Target, an HTH arsR-type domain-containing protein from Candidatus Spechtbacteria: MGMSQQILEKLFDSPTKLRLLKLFLRNPGKKFSLKDIREKTLLKTAQINKELKKLEDIKIIQIRKQRGKRDKLFQLNMGFIFIKELQNLILKSSPTDQDKMTQKLRGLGGIKLAVLSGVFIRHDNEDVRADLLLVGDRVNDKRLAGFMKNLEAEAGTEIDYAVFDNEEFQYRQKMFDRFLRDILEKPHKKLINKIIK

Starting nanobody binder, numbered sequentially along its chain: QVQLVESGGGLVQPGGSLRLSCVASGFTDDGYRANWFRQAPGKEREFVAGVQGDRSITYYADSVKGRFTVSRDDAKNTVYLQMNSLKPEDTGVYYCKRYINDLGETLWGQGTQVTVSS

Predicted structure:
Amino acid sequence: MGMSQQILEKLFDSPTKLRLLKLFLRNPGKKFSLKDIREKTLLKTAQINKELKKLEDIKIIQIRKQRGKRDKLFQLNMGFIFIKELQNLILKSSPTDQDKMTQKLRGLGGIKLAVLSGVFIRHDNEDVRADLLLVGDRVNDKRLAGFMKNLEAEAGTEIDYAVFDNEEFQYRQKMFDRFLRDILEKPHKKLINKIIK
Amino acid sequence: QVQLVESGGGLVQPGGSLRLSCVASGFTDDGYRANWFRQAPGKEREFVAGVQGDRSITYYADSVKGRFTVSRDDAKNTVYLQMNSLKPEDTGVYYCKRYINDLGETLWGQGTQVTVSS
Repeated sequence: MGMSQQILEKLFDSPTKLRLLKLFLRNPGKKFSLKDIREKTLLKTAQINKELKKLEDIKIIQIRKQRGKRDKLFQLNMGFIFIKELQNLILKSSPTDQDKMTQKLRGLGGIKLAVLSGVFIRHDNEDVRADLLLVGDRVNDKRLAGFMKNLEAEAGTEIDYAVFDNEEFQYRQKMFDRFLRDILEKPHKKLINKIIK
Repeated sequence: QVQLVESGGGLVQPGGSLRLSCVASGFTDDGYRANWFRQAPGKEREFVAGVQGDRSITYYADSVKGRFTVSRDDAKNTVYLQMNSLKPEDTGVYYCKRYINDLGETLWGQGTQVTVSS
């Protein structure tokens, strides 16, 4: 059961705070500089500083300083009083707003199949082939990469994707390609489906 | 005009290694999708390995997983296939397939022969 990202945004009263929380909660144990956070969340420095201070004040986030260095490192505080409840809330929800994701995928043009797997379906997946499978003709790689960069910033984690044109997809189905079977024969969700019955 | 040129094929003994290259010539390709296919005489062309995305996500046919490595060098507009522990069943013509953003279409190279024989 997933929760709408719109609900979480209103509950936390800040899309910026939610994006930061997802980054840390989906990467427990990792340490991030301010530069890392800016690059991974695509947030402005002023937004980050404002919300990180609030999260540090309530001890969800810890600051780690290195001797002789002025750059701060930020890390999830696994000792936070409600850490399990917060992890469960975030991990049970979809990493992204899937309705908004579907609209943006349709806007790229040419996409006839979009399938969620991996991070969108399972939390602990050691044999992930791709999180997002796309089939479409004339899908522009640069526009798609830009879409994926924004999607990863919203999700707080890297999202692996594969794109096939229609001819390649038909070939791989005919040949019982293991990559496709591992996605389509295991739990998945189709956001767009104009080609599979 | 944009062309894909494969190179690096040849004759090698079982257990040997080869490195195939696929260079887009005539234009700098800014796409992120490339695949290697192969075809043995009398058989259908089959997928070998591919790389996609700006983080170079790779995927492999089961028959080559652990032995072959696909990679790319965006500065050289080149996709590589490192083939180790080659077996006679790896023999065939290896084709590079790449999506070319500026053309809005996928191109195939003409292929390079790989022969694994004692």

Every structure and binding outcome here comes from computation, not measurement.

## Variant 1: D30N and R55Y

Binder D30 forms a salt bridge with target K142, while binder R55 pairs with target E152, E158 and D160. Do D30N and R55Y compromise binding?

Prediction: Yes, severely, so the starting design remains the reference. No reliable pose emerges, plausibly because both swaps remove charges that complement the target.

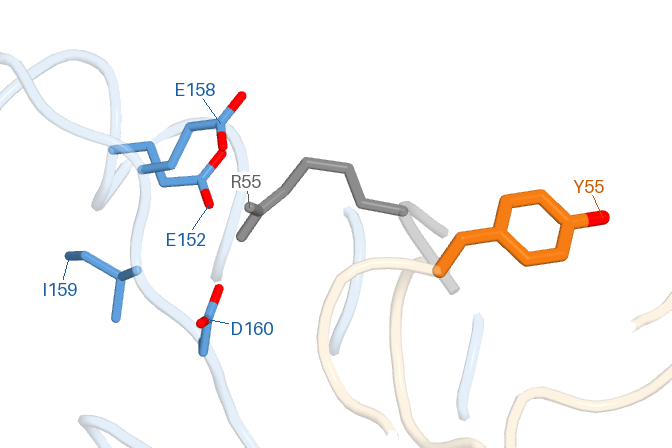
R55Y overlaid on the reference pose near target E152, E158, I159 and D160, with the old side chain gray, the new orange and the target blue. Dashes in these pictures mark polar contacts in a single prediction; the description keeps to bonds found in a majority of the models.

## Variant 2: R33F and T106S

Binder R33 pairs with target D141 and hydrogen-bonds to target V139's backbone; binder T106 hydrogen-bonds to target D165. Is binding better after R33F and T106S?

Prediction: No, it is far worse, and the reference stays. The binder's placement becomes uncertain, perhaps because phenylalanine lacks arginine's charge and hydrogen-bond donors.

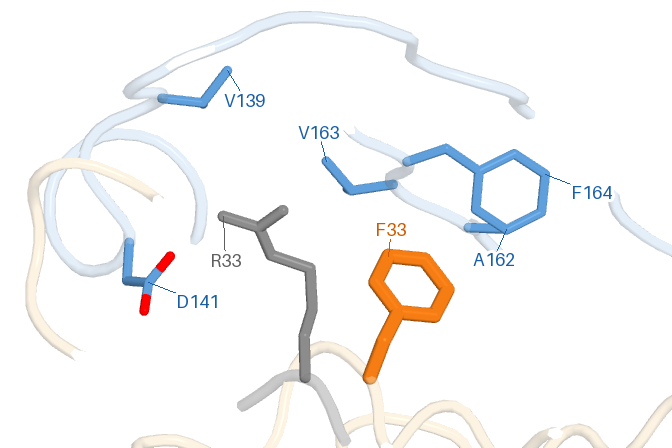
R33F beside target V139, D141 and V163.

## Variant 3: D30S and I57L

Binder D30 pairs with target K142, and binder I57 rests against target D160. Could D30S and I57L cost the binder some grip?

Prediction: No, the grip tightens, and this becomes the reference. Binder S30 makes no lasting contact, but its neighbor D29 takes over the salt bridge to target K142. Binder L57 grazes target R129, Y161 and A162. The handover may explain why losing the aspartate is tolerated, but the contacts leave the gain unexplained.

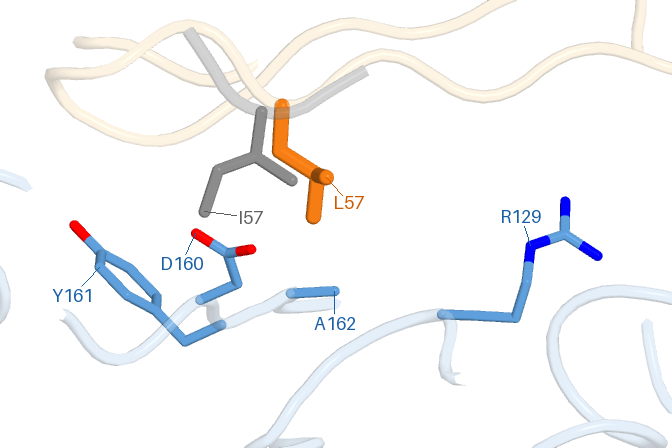
I57L beside target R129, D160, Y161 and A162.

## Variant 4: Y32L and T106S

Binder Y32 meets target D141 through packing and a backbone hydrogen bond, while binder T106 now only brushes target D165. Does binding go down after Y32L and T106S?

Prediction: No, it goes up, and both swaps join the reference. Binder L32 keeps the old contacts and reaches target K142, while binder S106 still brushes target D165. Binder N101 gains packing against target N140, though salt bridges from binder R55 to target D160 and binder K97 to target D165 disappear. Leucine may fit better, but neither swap is isolated. Tolerance of T106S here points to R33F as variant 2's problem.

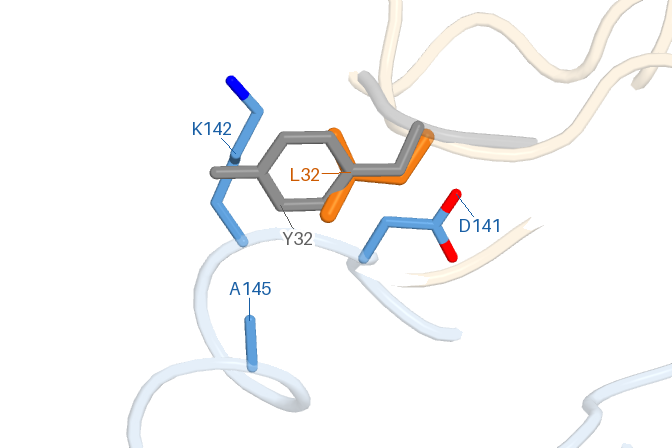
Y32L beside target D141, K142 and A145.

## Variant 5: R55N and G104W

Binder R55 pairs with target E152 and E158, and binder G104, in CDR3, skims target R138. Do R55N and G104W do anything to binding?

Prediction: Yes, they weaken it greatly, and the reference holds. No dependable pose appears. Asparagine cannot form salt bridges with the acidic patch, and tryptophan may crowd the space glycine leaves.

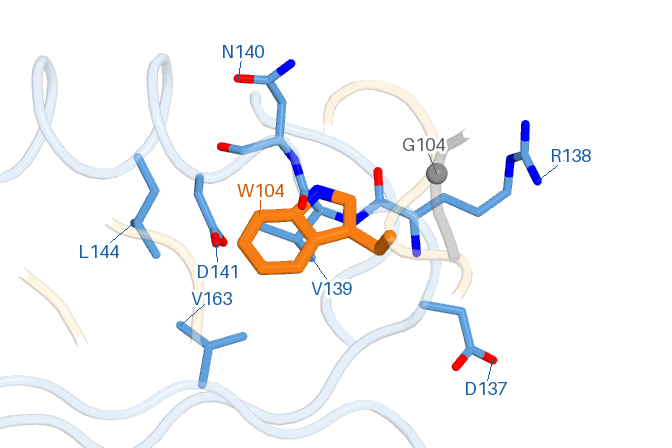
G104W overlaid on the reference pose near target R138, V139 and N140.

## Variant 6: G31F and R33S

In CDR1, binder G31 lightly touches target D141, while binder R33 engages target V139, D141 and V163. Do G31F and R33S compromise binding?

Prediction: Yes, badly, so neither is kept. The complex has no clear arrangement. Serine is probably too short to replace arginine's contacts, and phenylalanine may restrict the loop.

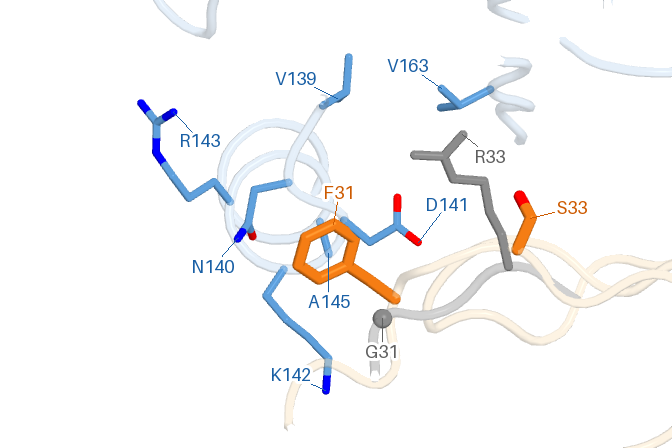
G31F and R33S overlaid on the reference pose near target V139, D141, K142 and V163.

## Variant 7: G53N and L57E

In CDR2, binder G53 grazes target Y161, and binder L57 now leans on target F179. Is binding better after G53N and L57E, or not?

Prediction: It is much worse, leaving the reference unchanged. No trustworthy pose results. Glutamate's charge probably suits the nonpolar ring poorly, and asparagine may not fit where glycine does.

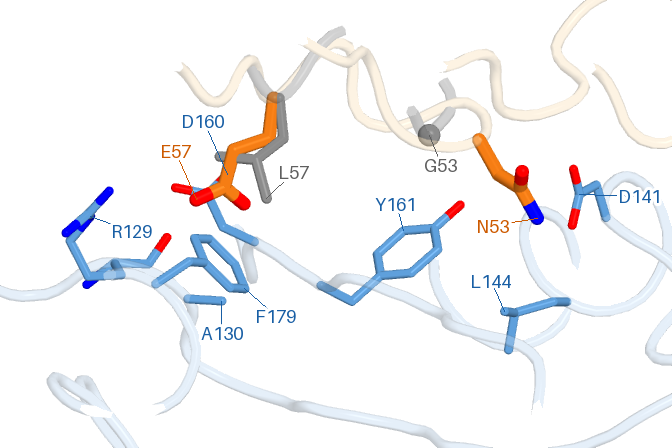
G53N and L57E overlaid on the reference pose near target D160, Y161 and F179.

## Variant 8: R33D and R55Q

Binder R33 forms a salt bridge with target D141, as binder R55 does with target E152 and E158. Could R33D and R55Q loosen the binder's grip?

Prediction: Yes, it loosens sharply, and the reference stands. The binder finds no convincing position. Both arginines' positive charges vanish from an acidic surface, which the new aspartate may also repel.

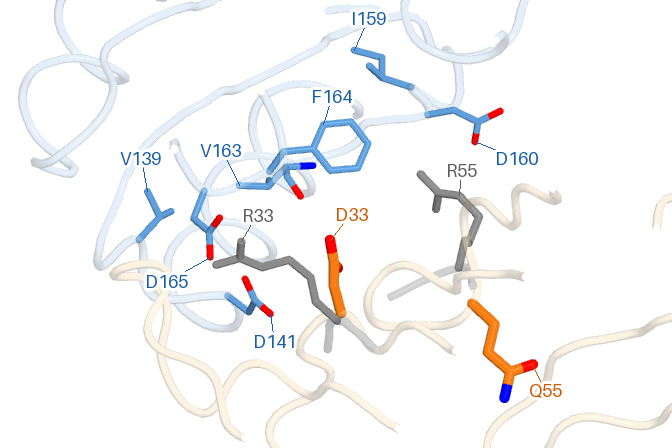
R33D and R55Q overlaid on the reference pose near target D141, I159, D160 and V163.

## Variant 9: R33T and N101M

Binder R33 pairs with target D141, while binder N101 hydrogen-bonds to that residue's backbone and touches target N140. Does binding drop after R33T and N101M?

Prediction: Yes, steeply, and both swaps are discarded. The pose is unresolved. Threonine has no charge and methionine no amide side chain, so the polar network around target D141 probably suffers.

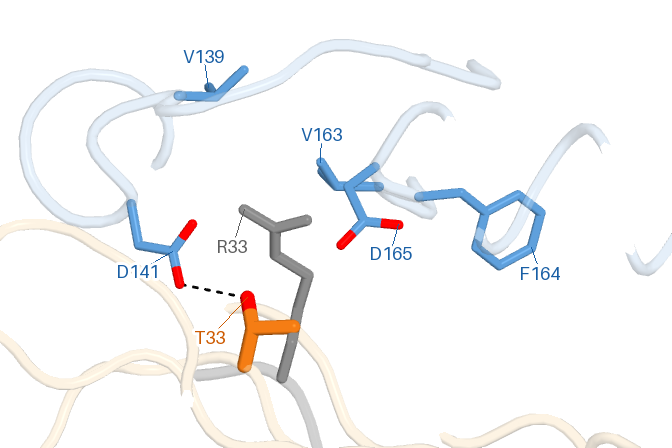
R33T beside target V139, D141 and V163.

## Variant 10: D54Y and R55D

Binder D54 sits against target A145; binder R55 engages target E152, E158 and the I159 backbone. Do D54Y and R55D affect binding at all?

Prediction: Yes, they weaken it greatly, so the reference remains. No credible pose emerges. Aspartate would face like charges, and tyrosine's bulk may add a clash.

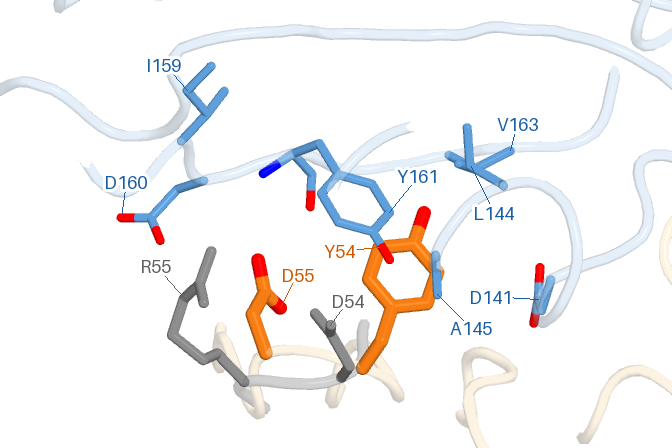
D54Y and R55D overlaid on the reference pose near target A145, I159, D160 and Y161.

## Variant 11: L32K

Binder L32 lies against target D141 and K142. Does L32K compromise binding?

Prediction: Yes, this swap alone weakens it severely, and the reference keeps leucine. The binder cannot be placed reliably. Although lysine could in principle pair with target D141, repulsion from target K142 or poorer nonpolar packing may dominate.

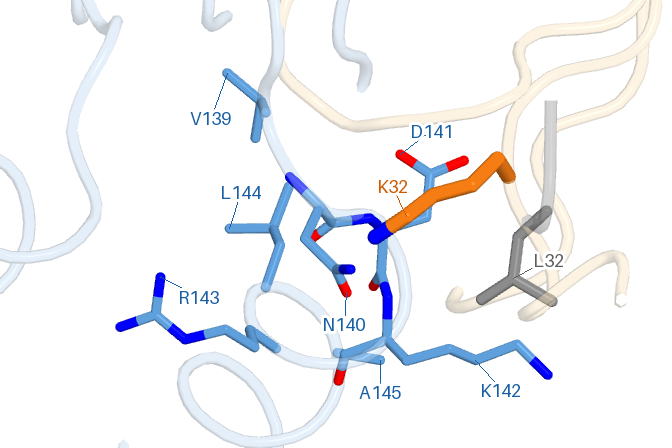
L32K overlaid on the reference pose near target D141, K142 and R143.

## Variant 12: Q52N

Binder Q52 contacts target A162 and V163 on a strand, hydrogen-bonding to the latter's backbone. Is binding better after Q52N?

Prediction: Better, yes, and this becomes the reference. Binder N52 preserves those contacts, and binder D54 gains packing and hydrogen bonds with target Y161. Backbone-mediated hydrogen bonds from binder R33 to target D141 and binder R55 to target I159 are lost. The shorter amide may let CDR2 settle closer to the strand.

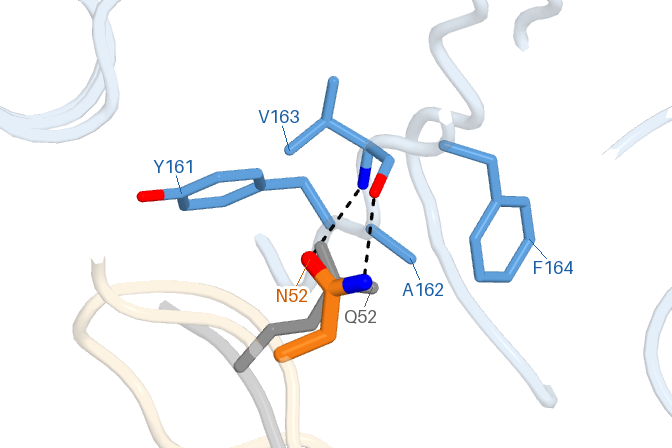
Q52N beside target Y161, A162, V163 and F164.

## Variant 13: L32T and L57A

Binder L32 rests on target D141, and binder L57 on target F179. Could L32T and L57A cost the binder some grip?

Prediction: Yes, a great deal, and the reference is retained. No well-defined pose remains. Both swaps shrink a leucine, probably sacrificing packing, but their effects cannot be separated.

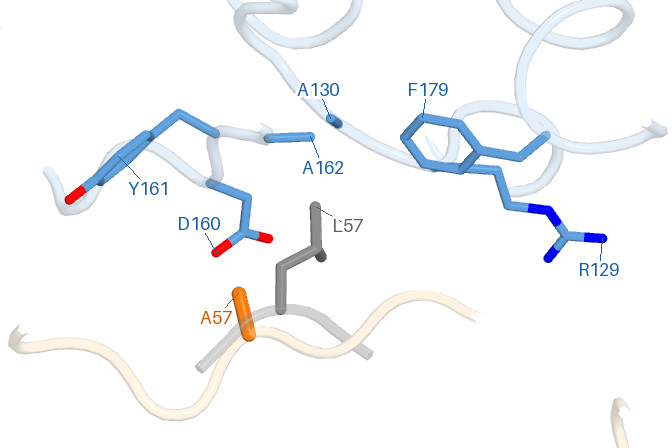
L57A beside target R129, Y161 and F179.

## Variant 14: N35K and Y59R

Binder N35 hydrogen-bonds to target E168, and binder Y59 nestles among target F164, R172 and F179. Does binding go down after N35K and Y59R?

Prediction: Yes, far down, so neither is carried forward. The binder adopts a different pose, with its K35 pairing with target E158 and D160 and its R59 with target D131. Lost aromatic packing and added positive charge may favor this shift; new salt bridges need not mean a better interface.

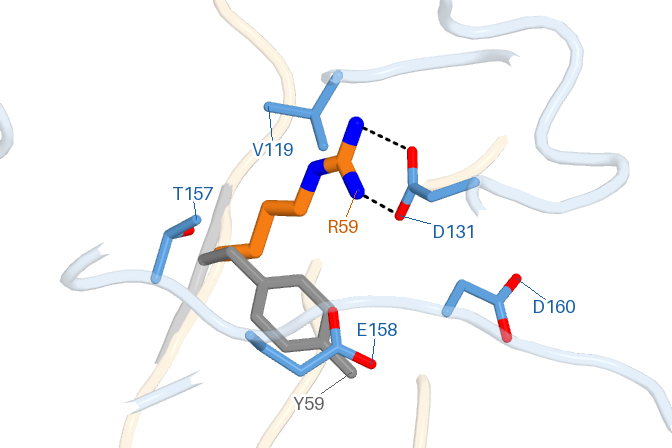
Y59R near target D131, E158 and D160, with the reference binder overlaid on the new pose.

## Variant 15: L32W and N52Q

Binder L32 touches target D141, and binder N52 engages target A162 and V163. Do L32W and N52Q do anything to binding?

Prediction: Yes, they weaken it greatly, and the reference stays. No reliable pose appears. Restoring glutamine makes this simply variant 4 plus L32W, which implicates tryptophan in the lost pose. Its fused rings may be too bulky even where tyrosine fits.

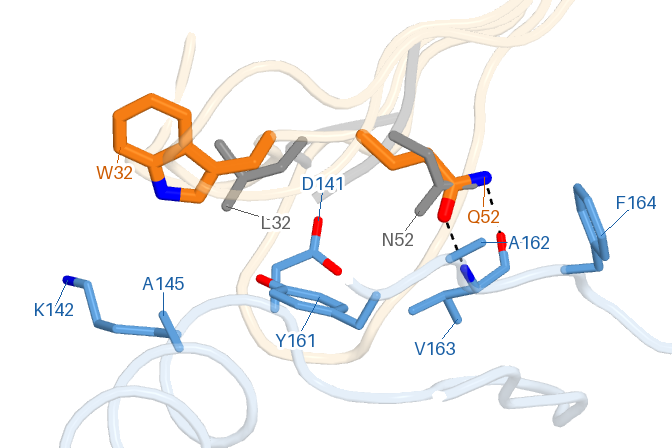
L32W and N52Q beside target D141, K142, A162 and V163.

## What does this target want from a binder?

The best design is variant 12, carrying D30S, Y32L, Q52N, I57L and T106S. It has a confidently modelled interface and is predicted to bind far better than the start.

Its sequence: QVQLVESGGGLVQPGGSLRLSCVASGFTDSGLRANWFRQAPGKEREFVAGVNGDRSLTYYADSVKGRFTVSRDDAKNTVYLQMNSLKPEDTGVYYCKRYINDLGESLWGQGTQVTVSS

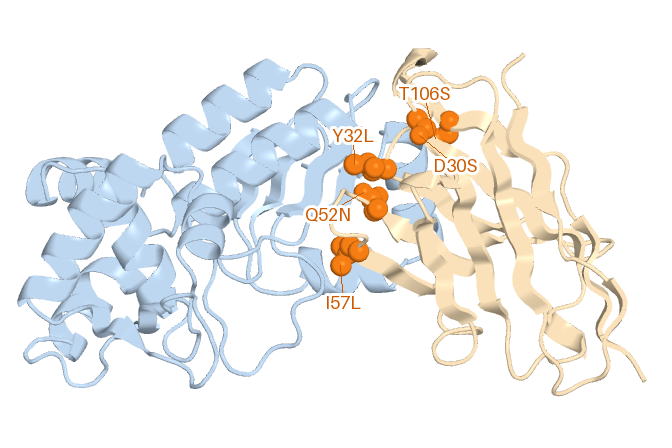
The final complex, with the target pale blue, the binder pale orange and the changed side chains as orange spheres.

The predictions favor arginines at binder positions 33 and 55, the former facing target D141 and the latter target E158 and D160. Every variant replacing either fares far worse, although each contains a second swap.

They also favor leucine at binder position 32 and a short amide at 52, where asparagine meets target V163's backbone while binder D54 engages target Y161. Nonpolar and aromatic side chains, binder L57 and Y59, suit the patch around target F179. Polar support comes from binder D29, N35 and N101, which meet target K142, E168 and D141 respectively.

The predictions argue against lysine or tryptophan at binder position 32. With less certainty, because the swaps come in pairs, they also discourage shrinking or charging binder L57, making binder positions 35 and 59 positive, and enlarging binder G31, G53 or G104.